The target is a Bacteroidota protein containing a signal transduction histidine kinase internal region domain. The site, approached here by a nanobody (VHH), spans a helix face, the neighbouring strands and nearby loops.

Target sequence: MNLEKNLNQSKLKAIKSQMNPHFFYNALNTIQSYILSNDKKQAVNYLSKFSNLTRTILEMSEKETISIAEEVKTLGLYLDIEKARFEEDFEYQILVDKKIDAENIKIPTMLLQPYVENAVKHGLLHKQGKKLVTIHFQKIDKHIRISVDDNGIGRQKSAELNAIKNKNHQSFASEATQNRVNLLNQYNQKNISIQFIDKTNLSQQTIGTTVVFEIPITY

Starting nanobody: QVQLVESGGGLVQAGGSLRLSCTASGRTSSIGRMAWFRQAPGKEREFLATVRWSSGSTYYMDSVKGRFTISRDKGKNTVYLQMDSLKPEDTAVYYCTAKDRGSYAYNYWGQGTQVTVSS

The predicted pose of the binder on its target:
Amino acid sequence: MNLEKNLNQSKLKAIKSQMNPHFFYNALNTIQSYILSNDKKQAVNYLSKFSNLTRTILEMSEKETISIAEEVKTLGLYLDIEKARFEEDFEYQILVDKKIDAENIKIPTMLLQPYVENAVKHGLLHKQGKKLVTIHFQKIDKHIRISVDDNGIGRQKSAELNAIKNKNHQSFASEATQNRVNLLNQYNQKNISIQFIDKTNLSQQTIGTTVVFEIPITY
Amino acid sequence: QVQLVESGGGLVQAGGSLRLSCTASGRTSSIGRMAWFRQAPGKEREFLATVRWSSGSTYYMDSVKGRFTISRDKGKNTVYLQMDSLKPEDTAVYYCTAKDRGSYAYNYWGQGTQVTVSS
């Protein structure tokens, strides 16, 4: 069936974004750095997080939905791995409203991951100064609102820099996710929305991007 | 369960200093990190600084680095925010938060303490 095939292809593209060679190369280099500096504790801890993330991605490839608790764990593993790459200049915050039954409320698998990855790799990569990603899960009536906020350079500036360096690299995983959401809404009546907000200061300079998801509550 | 109570807020003139305290009670042995956020009227909560409970290592946003200092006292189950060189734009409700060791999300929040910086 074309709908089922298209949904599976878009989910696979999102998973492939997490499994691309650059991510593995950076992870292996980080492990090597810990070994060369004789920091066995950090090497083991990093390897454990990387192994757990890889296992979780494989498990998610077999599911249509996961709990918010499982998503938070997956995002935390990913962000911890990226944090080692950025040393002292990167921090992330994951905030979950107390009203959310995180163990039982389900969201589509791999929905947030492409946008969190975009925040880190395209929003923050070229930013000078302290880098922050904030992910906030809120319960609003019968919906979960999720925001992925970065204090990066913004989508326009990031696109300009990527066009200079690599014209075809960018965003196909998040485009695949948007297409998946459109199909879920069209054929499965999920009523999911994704909205982008470009953040500006008083001088109209871009100071980051917020991606907002509205997802109906599903158990 | 962990309860957090902030104190030390108030009114201060620009250029002045305040020290905020946040004392944890309940199952405090599980705390892995504590952090300070603030929220100005009509704005989103803003992350300021965090401290790792075990090591005391810290992280600051550029907006407060050099002016604010986060620290903790493990014996008193208390995290502090020393705020120096205060500006009118620092006026906000300041929130303390904590997360358990091994958790990726902050689950415990205080009620907040008001800080008002007059010009």

Residues are numbered sequentially along each chain, not by an antibody scheme. All structures and effects described here are predictions from models, and none has been checked by experiment.

In the starting design, CDR3 lays Tyr104 against the target helix at Lys73, Gly76 and Leu77, while Tyr106 makes a backbone hydrogen bond with Ile94 of a target strand. Framework residues Phe37, Phe47 and Trp109 cover that strand, and Tyr59 of CDR2 reaches the loops. Each candidate is made from, and compared with, the best design so far, called the parent.

The first candidate changes lysine 99 to serine and serine 103 to tyrosine, both in CDR3 and neither in steady contact with the target. Predicted affinity rises, and both mutations are carried forward. Tyr103 only grazes target Ala102, but binder Arg33 leaves the like charge of target Lys83, forming a salt bridge with Glu91 and a hydrogen bond to the Tyr92 backbone. This better charge pairing may explain the gain, though neither mutation can be credited alone.

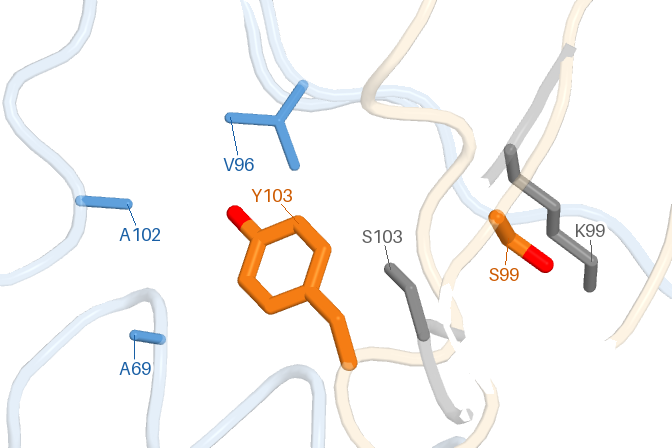
Serine 103 to tyrosine and lysine 99 to serine near target Ala69, Val96 and Ala102, with old side chains gray, new ones orange and target residues blue. Only one of the repeated predictions is pictured each time, with dashes for its possible hydrogen bonds; only those that persist from model to model count as bonds in the text.

The next candidate combines arginine 33 to lysine, tyrosine 106 to phenylalanine and asparagine 107 to leucine. Arg33, in CDR1, holds target Glu91 and Tyr92, Tyr106 lies along target Gln93 to Leu95, and Asn107 has no steady partner. Predicted affinity falls sharply, and the parent stays. The nanobody cannot be placed reliably, so contacts do not reveal which mutation is responsible.

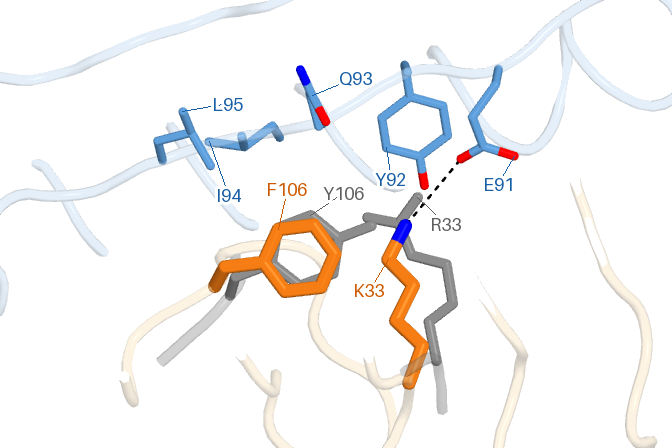
Tyrosine 106 to phenylalanine and arginine 33 to lysine, with target Glu91 through Leu95.

Glycine 32 to phenylalanine, glycine 102 to glutamate and tyrosine 106 to phenylalanine come together. Gly32 has no lasting contact, Gly102 brushes target Lys73, and Tyr106 sits on the strand. The set is expected to enhance affinity and becomes the parent. Phe106 touches target Gln93, while Phe32 and Glu102 find no steady partners. The pose shifts: binder Arg101 gains a salt bridge with target Glu103, binder Tyr103 lies on the helix, and Tyr104 meets target Val72 and Val96. Replacing flexible glycines may reshape the loops favorably, but the individual effects are unresolved.

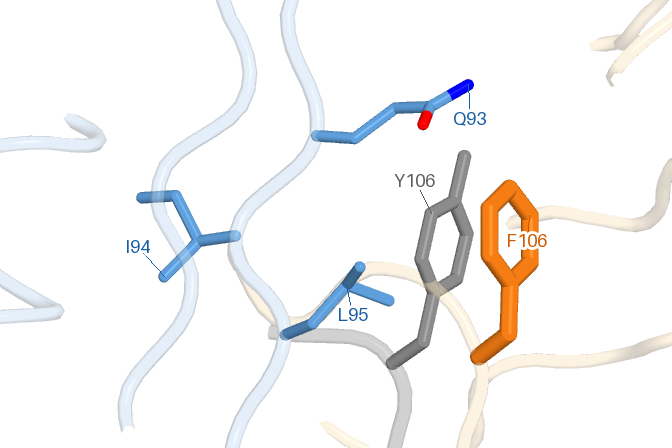
Tyrosine 106 to phenylalanine beside target Gln93, Ile94 and Leu95.

Another candidate changes arginine 33 to phenylalanine, tyrosine 59 to glutamate and alanine 105 to methionine. Arg33 pairs with target Glu91; Tyr59 covers target Asp89 to Glu91 and Lys130 and hydrogen-bonds to the Lys131 backbone; Ala105 fits against the strand, bonded to the backbone of target Ile94. Predicted affinity falls steeply, and no dependable pose emerges. A lost salt bridge, an acid placed among acids and crowding at the strand could each contribute.

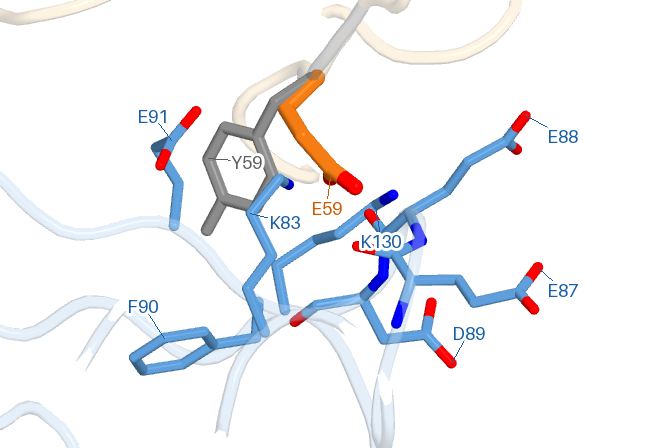
Tyrosine 59 to glutamate, overlaid on the parent's pose, with target Asp89, Glu91 and Lys130.

In CDR3, tyrosine 103 to tryptophan is paired with tyrosine 104 to phenylalanine. Tyr103 rests on target Lys73, Gly76 and Leu77, and Tyr104 on Val72 and Val96. The pair is expected to reduce affinity greatly. Trp103 keeps the helix contacts and adds a hydrogen bond to target Asp80, and Phe104 also reaches target Ala69 and Ala102. However, binder Ala105 loses its packing against Ile94 and Leu95, and Tyr59 lets go of Asp89. A looser fit at the strand may matter, but the contacts do not readily explain so large a loss.

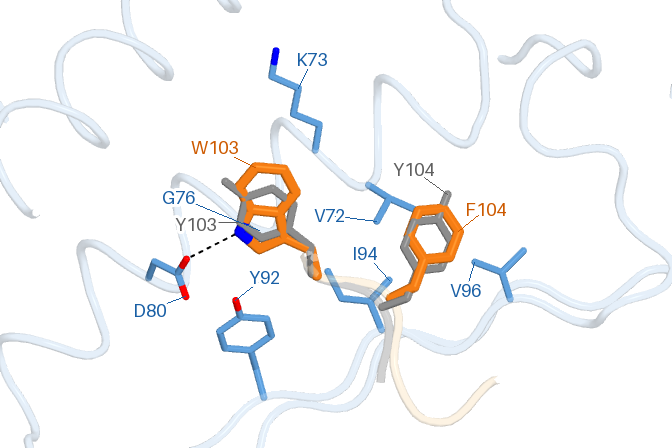
Tyrosine 103 to tryptophan and tyrosine 104 to phenylalanine, with target Val72, Lys73, Asp80 and Val96.

Serine 55 to aspartate alters a CDR2 residue with no steady hold on the target. Predicted affinity falls far below the parent's, and the binding pose becomes uncertain. No direct contact accounts for this; the added charge might disturb the loop or be repelled by the acidic part of the site.

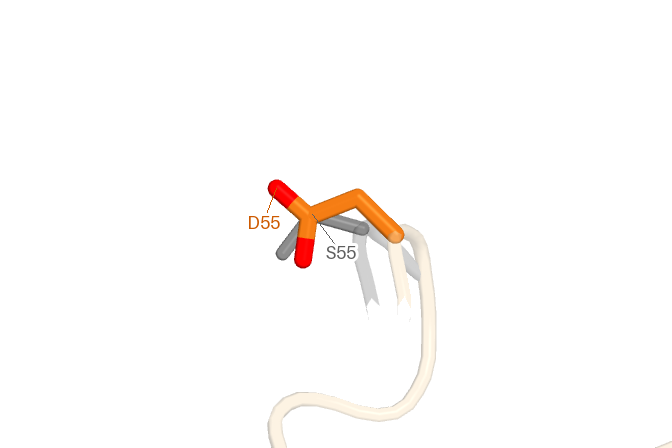
Serine 55 to aspartate, overlaid on the parent's pose, with no target residue near enough to draw.

Phenylalanine 106 to isoleucine replaces the ring lying on target Gln93 with a branched side chain. Predicted affinity is essentially unchanged, so the parent is kept. In a shifted pose, Ile106 touches target Leu95 and makes a backbone hydrogen bond with Ile94. Binder Tyr104 gains helix contacts, while Arg101 loses its salt bridge. Gains and losses seem to cancel, suggesting that position 106 does not require an aromatic ring.

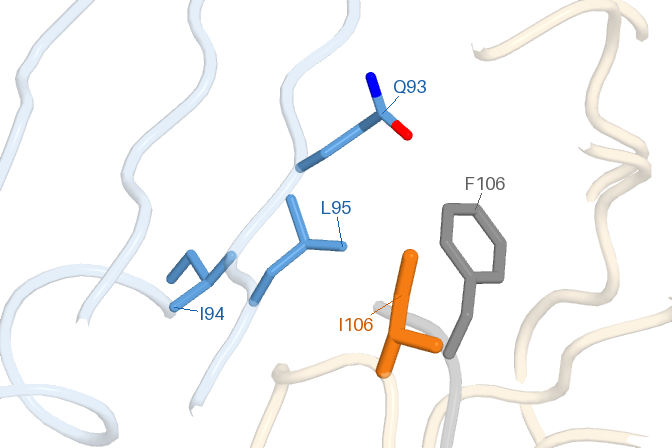
Phenylalanine 106 to isoleucine beside target Gln93, Ile94 and Leu95.

Serine 99 to isoleucine, tyrosine 103 to asparagine and phenylalanine 106 to leucine make up the next candidate. Ser99 has no regular partner, Tyr103 covers the target helix, and Phe106 meets target Gln93. Together they are expected to reduce affinity severely, with no clear docking arrangement. Since position 106 tolerates a similar aliphatic residue, the lost ring at 103 or the added bulk at 99 seems the likelier cause.

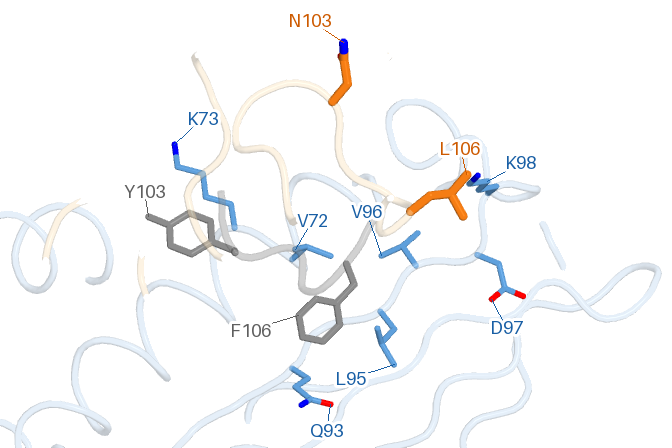
Tyrosine 103 to asparagine and phenylalanine 106 to leucine, overlaid on the parent's pose, with target Val72, Lys73, Gln93 and Leu95.

Tyrosine 59 to histidine is combined with tyrosine 103 to glutamine and asparagine 107 to glutamine. The tyrosines contact the target's loops and helix respectively, and Asn107 skims target Lys98. Predicted affinity falls a long way, and the complex cannot be modelled with confidence. Smaller, more polar side chains may weaken two separate packing patches at once.

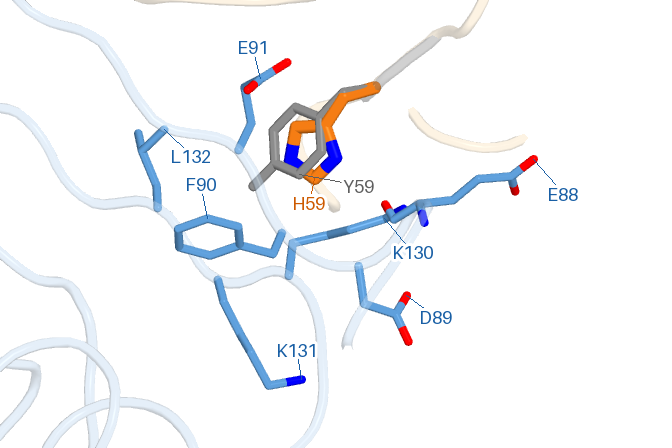
Tyrosine 59 to histidine, overlaid on the parent's pose, with target Asp89, Glu91, Lys130 and Lys131.

Tyrosine 103 to arginine and tyrosine 104 to aspartate put charges where rings meet the target helix and the Val72 and Val96 patch. This candidate is expected to reduce affinity greatly. Its pose is unresolved, but charged groups are costly to strip of water, and this largely nonpolar surface probably offers little in return.

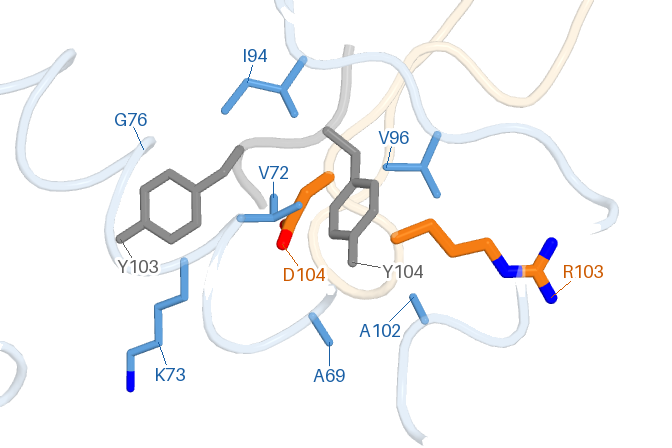
Tyrosine 103 to arginine and tyrosine 104 to aspartate, overlaid on the parent's pose, with target Val72, Lys73, Gly76 and Val96.

In CDR2, arginine 52 to asparagine accompanies tyrosine 59 to serine. Arg52 forms salt bridges with target Asp80 and Glu91 while lying against the like-charged Lys83, and Tyr59 spans the target loops. Predicted affinity falls drastically, leaving no trustworthy pose. Losing both charge pairing and a broad ring surface is a plausible cause, though their shares are unknown.

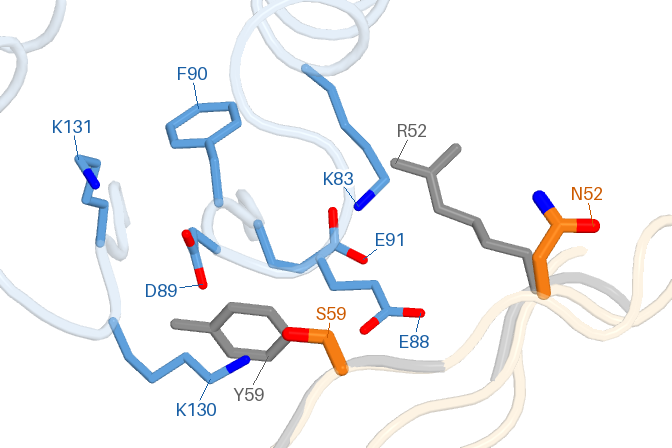
Tyrosine 59 to serine and arginine 52 to asparagine, overlaid on the parent's pose, with target Lys83, Asp89, Glu91 and Lys130.

Arginine 33 to isoleucine changes only the CDR1 residue that engages target Glu91 and the Tyr92 backbone. The mutation is expected to reduce affinity sharply, and the nanobody has no reliable placement. An isoleucine side chain can make neither the salt bridge nor the hydrogen bond, which suggests that these polar contacts help anchor the binder.

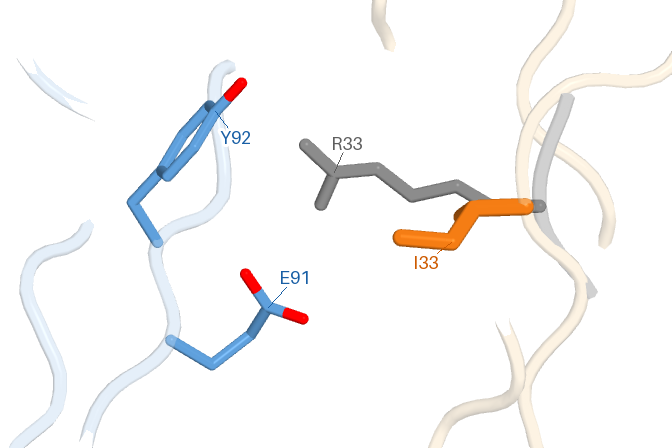
Arginine 33 to isoleucine, overlaid on the parent's pose, with target Glu91 and Tyr92.

Tyrosine 103 to arginine now appears alone, replacing the ring on target Lys73, Gly76 and Leu77. Predicted affinity falls, though less than when Asp104 comes with it. The pose moves, and Arg103 makes only glancing contact with target Val72, Lys73 and Glu103. Binder Tyr104 leaves the valines for Lys73 and Gly76, and Arg101 loses its salt bridge. Arginine probably covers this helix less well than a ring does.

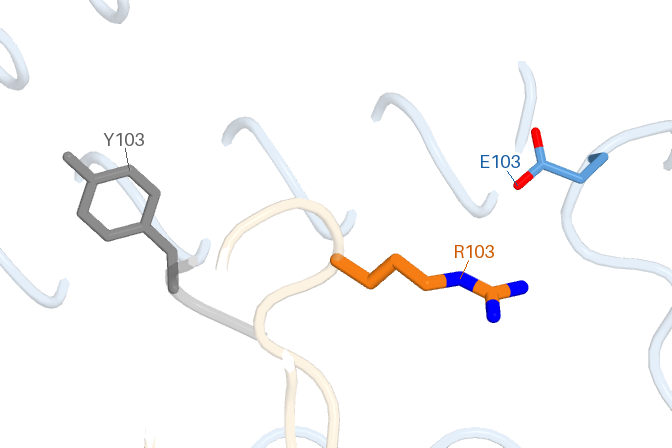
Tyrosine 103 to arginine, with the parent overlaid on the new pose, near target Glu103.

Arginine 33 to lysine is also tried singly, at the position bonded to target Glu91 and Tyr92. Predicted affinity rises, and this candidate becomes the parent. Lys33 keeps both the salt bridge and the hydrogen bond. Binder Phe106 takes over packing against target Leu95 from Ala105, and Tyr59 releases Asp89. The slimmer cation may fit better, although the contacts do not settle this. The earlier loss involving Lys33 therefore probably reflects Leu107 or the different sequence background.

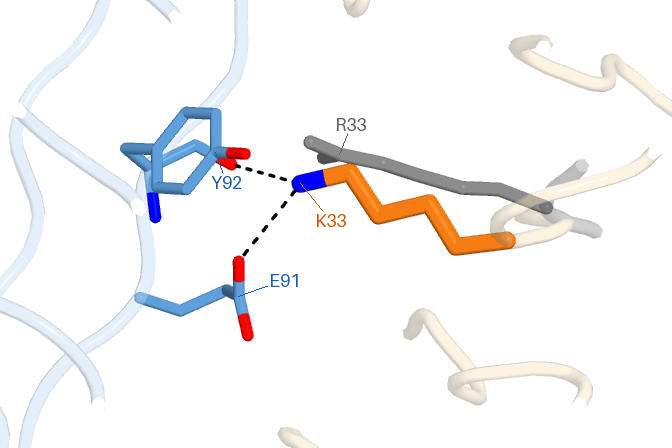
Arginine 33 to lysine beside target Glu91 and Tyr92.

Phenylalanine 32 to lysine and tyrosine 59 to lysine follow. In this parent, Phe32 lightly brushes target Asp80 and Tyr92, and Tyr59 lies against Glu91, Lys130 and Leu132. Predicted affinity falls heavily, with no well-defined pose. Every candidate replacing Tyr59 fares similarly, hinting that its ring matters, but each carries other mutations too.

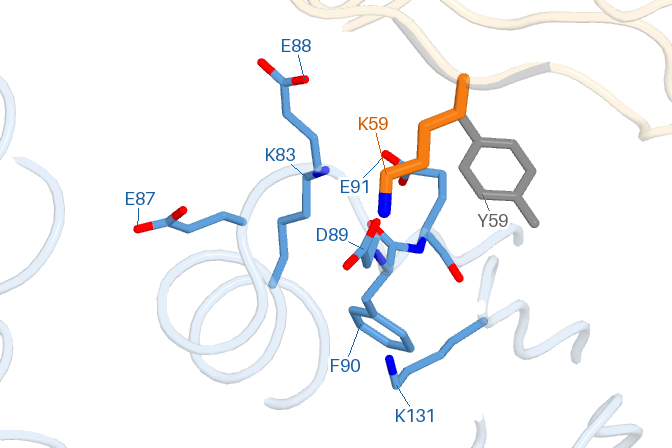
Tyrosine 59 to lysine, overlaid on the parent's pose, with target Glu88, Asp89, Glu91 and Lys131.

Another candidate changes tyrosine 103 to valine, tyrosine 104 to glutamate and alanine 105 to isoleucine. Here Tyr103 contacts target Ala69 and Val72, Tyr104 contacts Gly76 and Leu77, and Ala105 touches Ile94. The combination is expected to reduce affinity greatly, and no credible pose results. Removing both rings probably strips away helix packing, while isoleucine may crowd the strand.

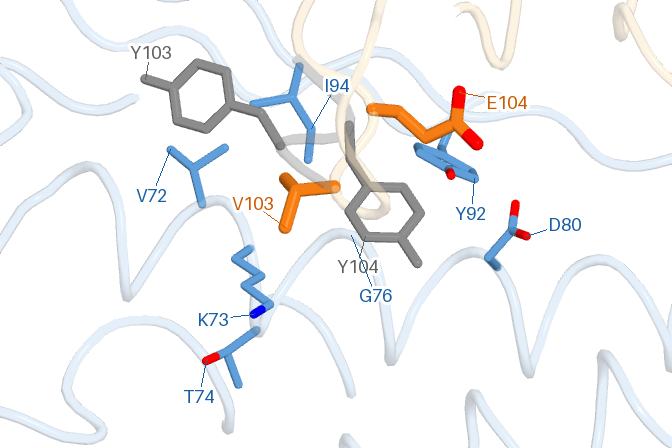
Tyrosine 104 to glutamate and tyrosine 103 to valine, overlaid on the parent's pose, with target Val72, Lys73, Gly76 and Asp80.

The best design overall carries Phe32, Lys33, Ser99, Glu102, Tyr103 and Phe106, and its predicted affinity is far above that of the starting nanobody.

Final sequence: QVQLVESGGGLVQAGGSLRLSCTASGRTSSIFKMAWFRQAPGKEREFLATVRWSSGSTYYMDSVKGRFTISRDKGKNTVYLQMDSLKPEDTAVYYCTASDREYYAFNYWGQGTQVTVSS

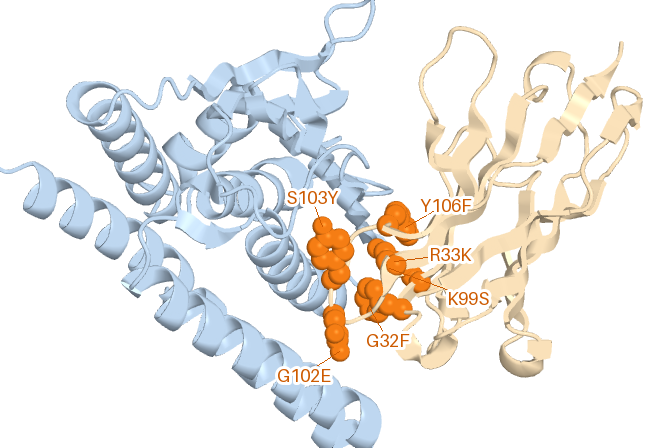
The whole final complex, with the target pale blue, the binder pale orange and side chains that differ from the start as orange spheres.

Against this target, the predictions favor positive side chains facing the acidic part of the site. At binder position 33, lysine is preferred to arginine for engaging target Glu91 and the Tyr92 backbone, and binder Arg52, never changed alone, bridges target Asp80 and Glu91. They also favor keeping tyrosines at binder positions 103 and 104 against the helix, and at 59 beside target Glu91, Lys130 and Leu132, although only 103 is tested singly. Along target Gln93 to Leu95, the favored arrangement is a small residue at 105 and a hydrophobic one at 106, either phenylalanine or isoleucine, with a backbone hydrogen bond to target Ile94 and support from the framework aromatics.

The predictions disfavor a hydrophobic residue at binder position 33, aspartate at 55 and arginine at 103, as well as combinations that trade the interface tyrosines for small or charged residues. Even retaining aromatic rings is no guarantee, since tryptophan at 103 with phenylalanine at 104 is expected to reduce affinity greatly despite adding local contacts.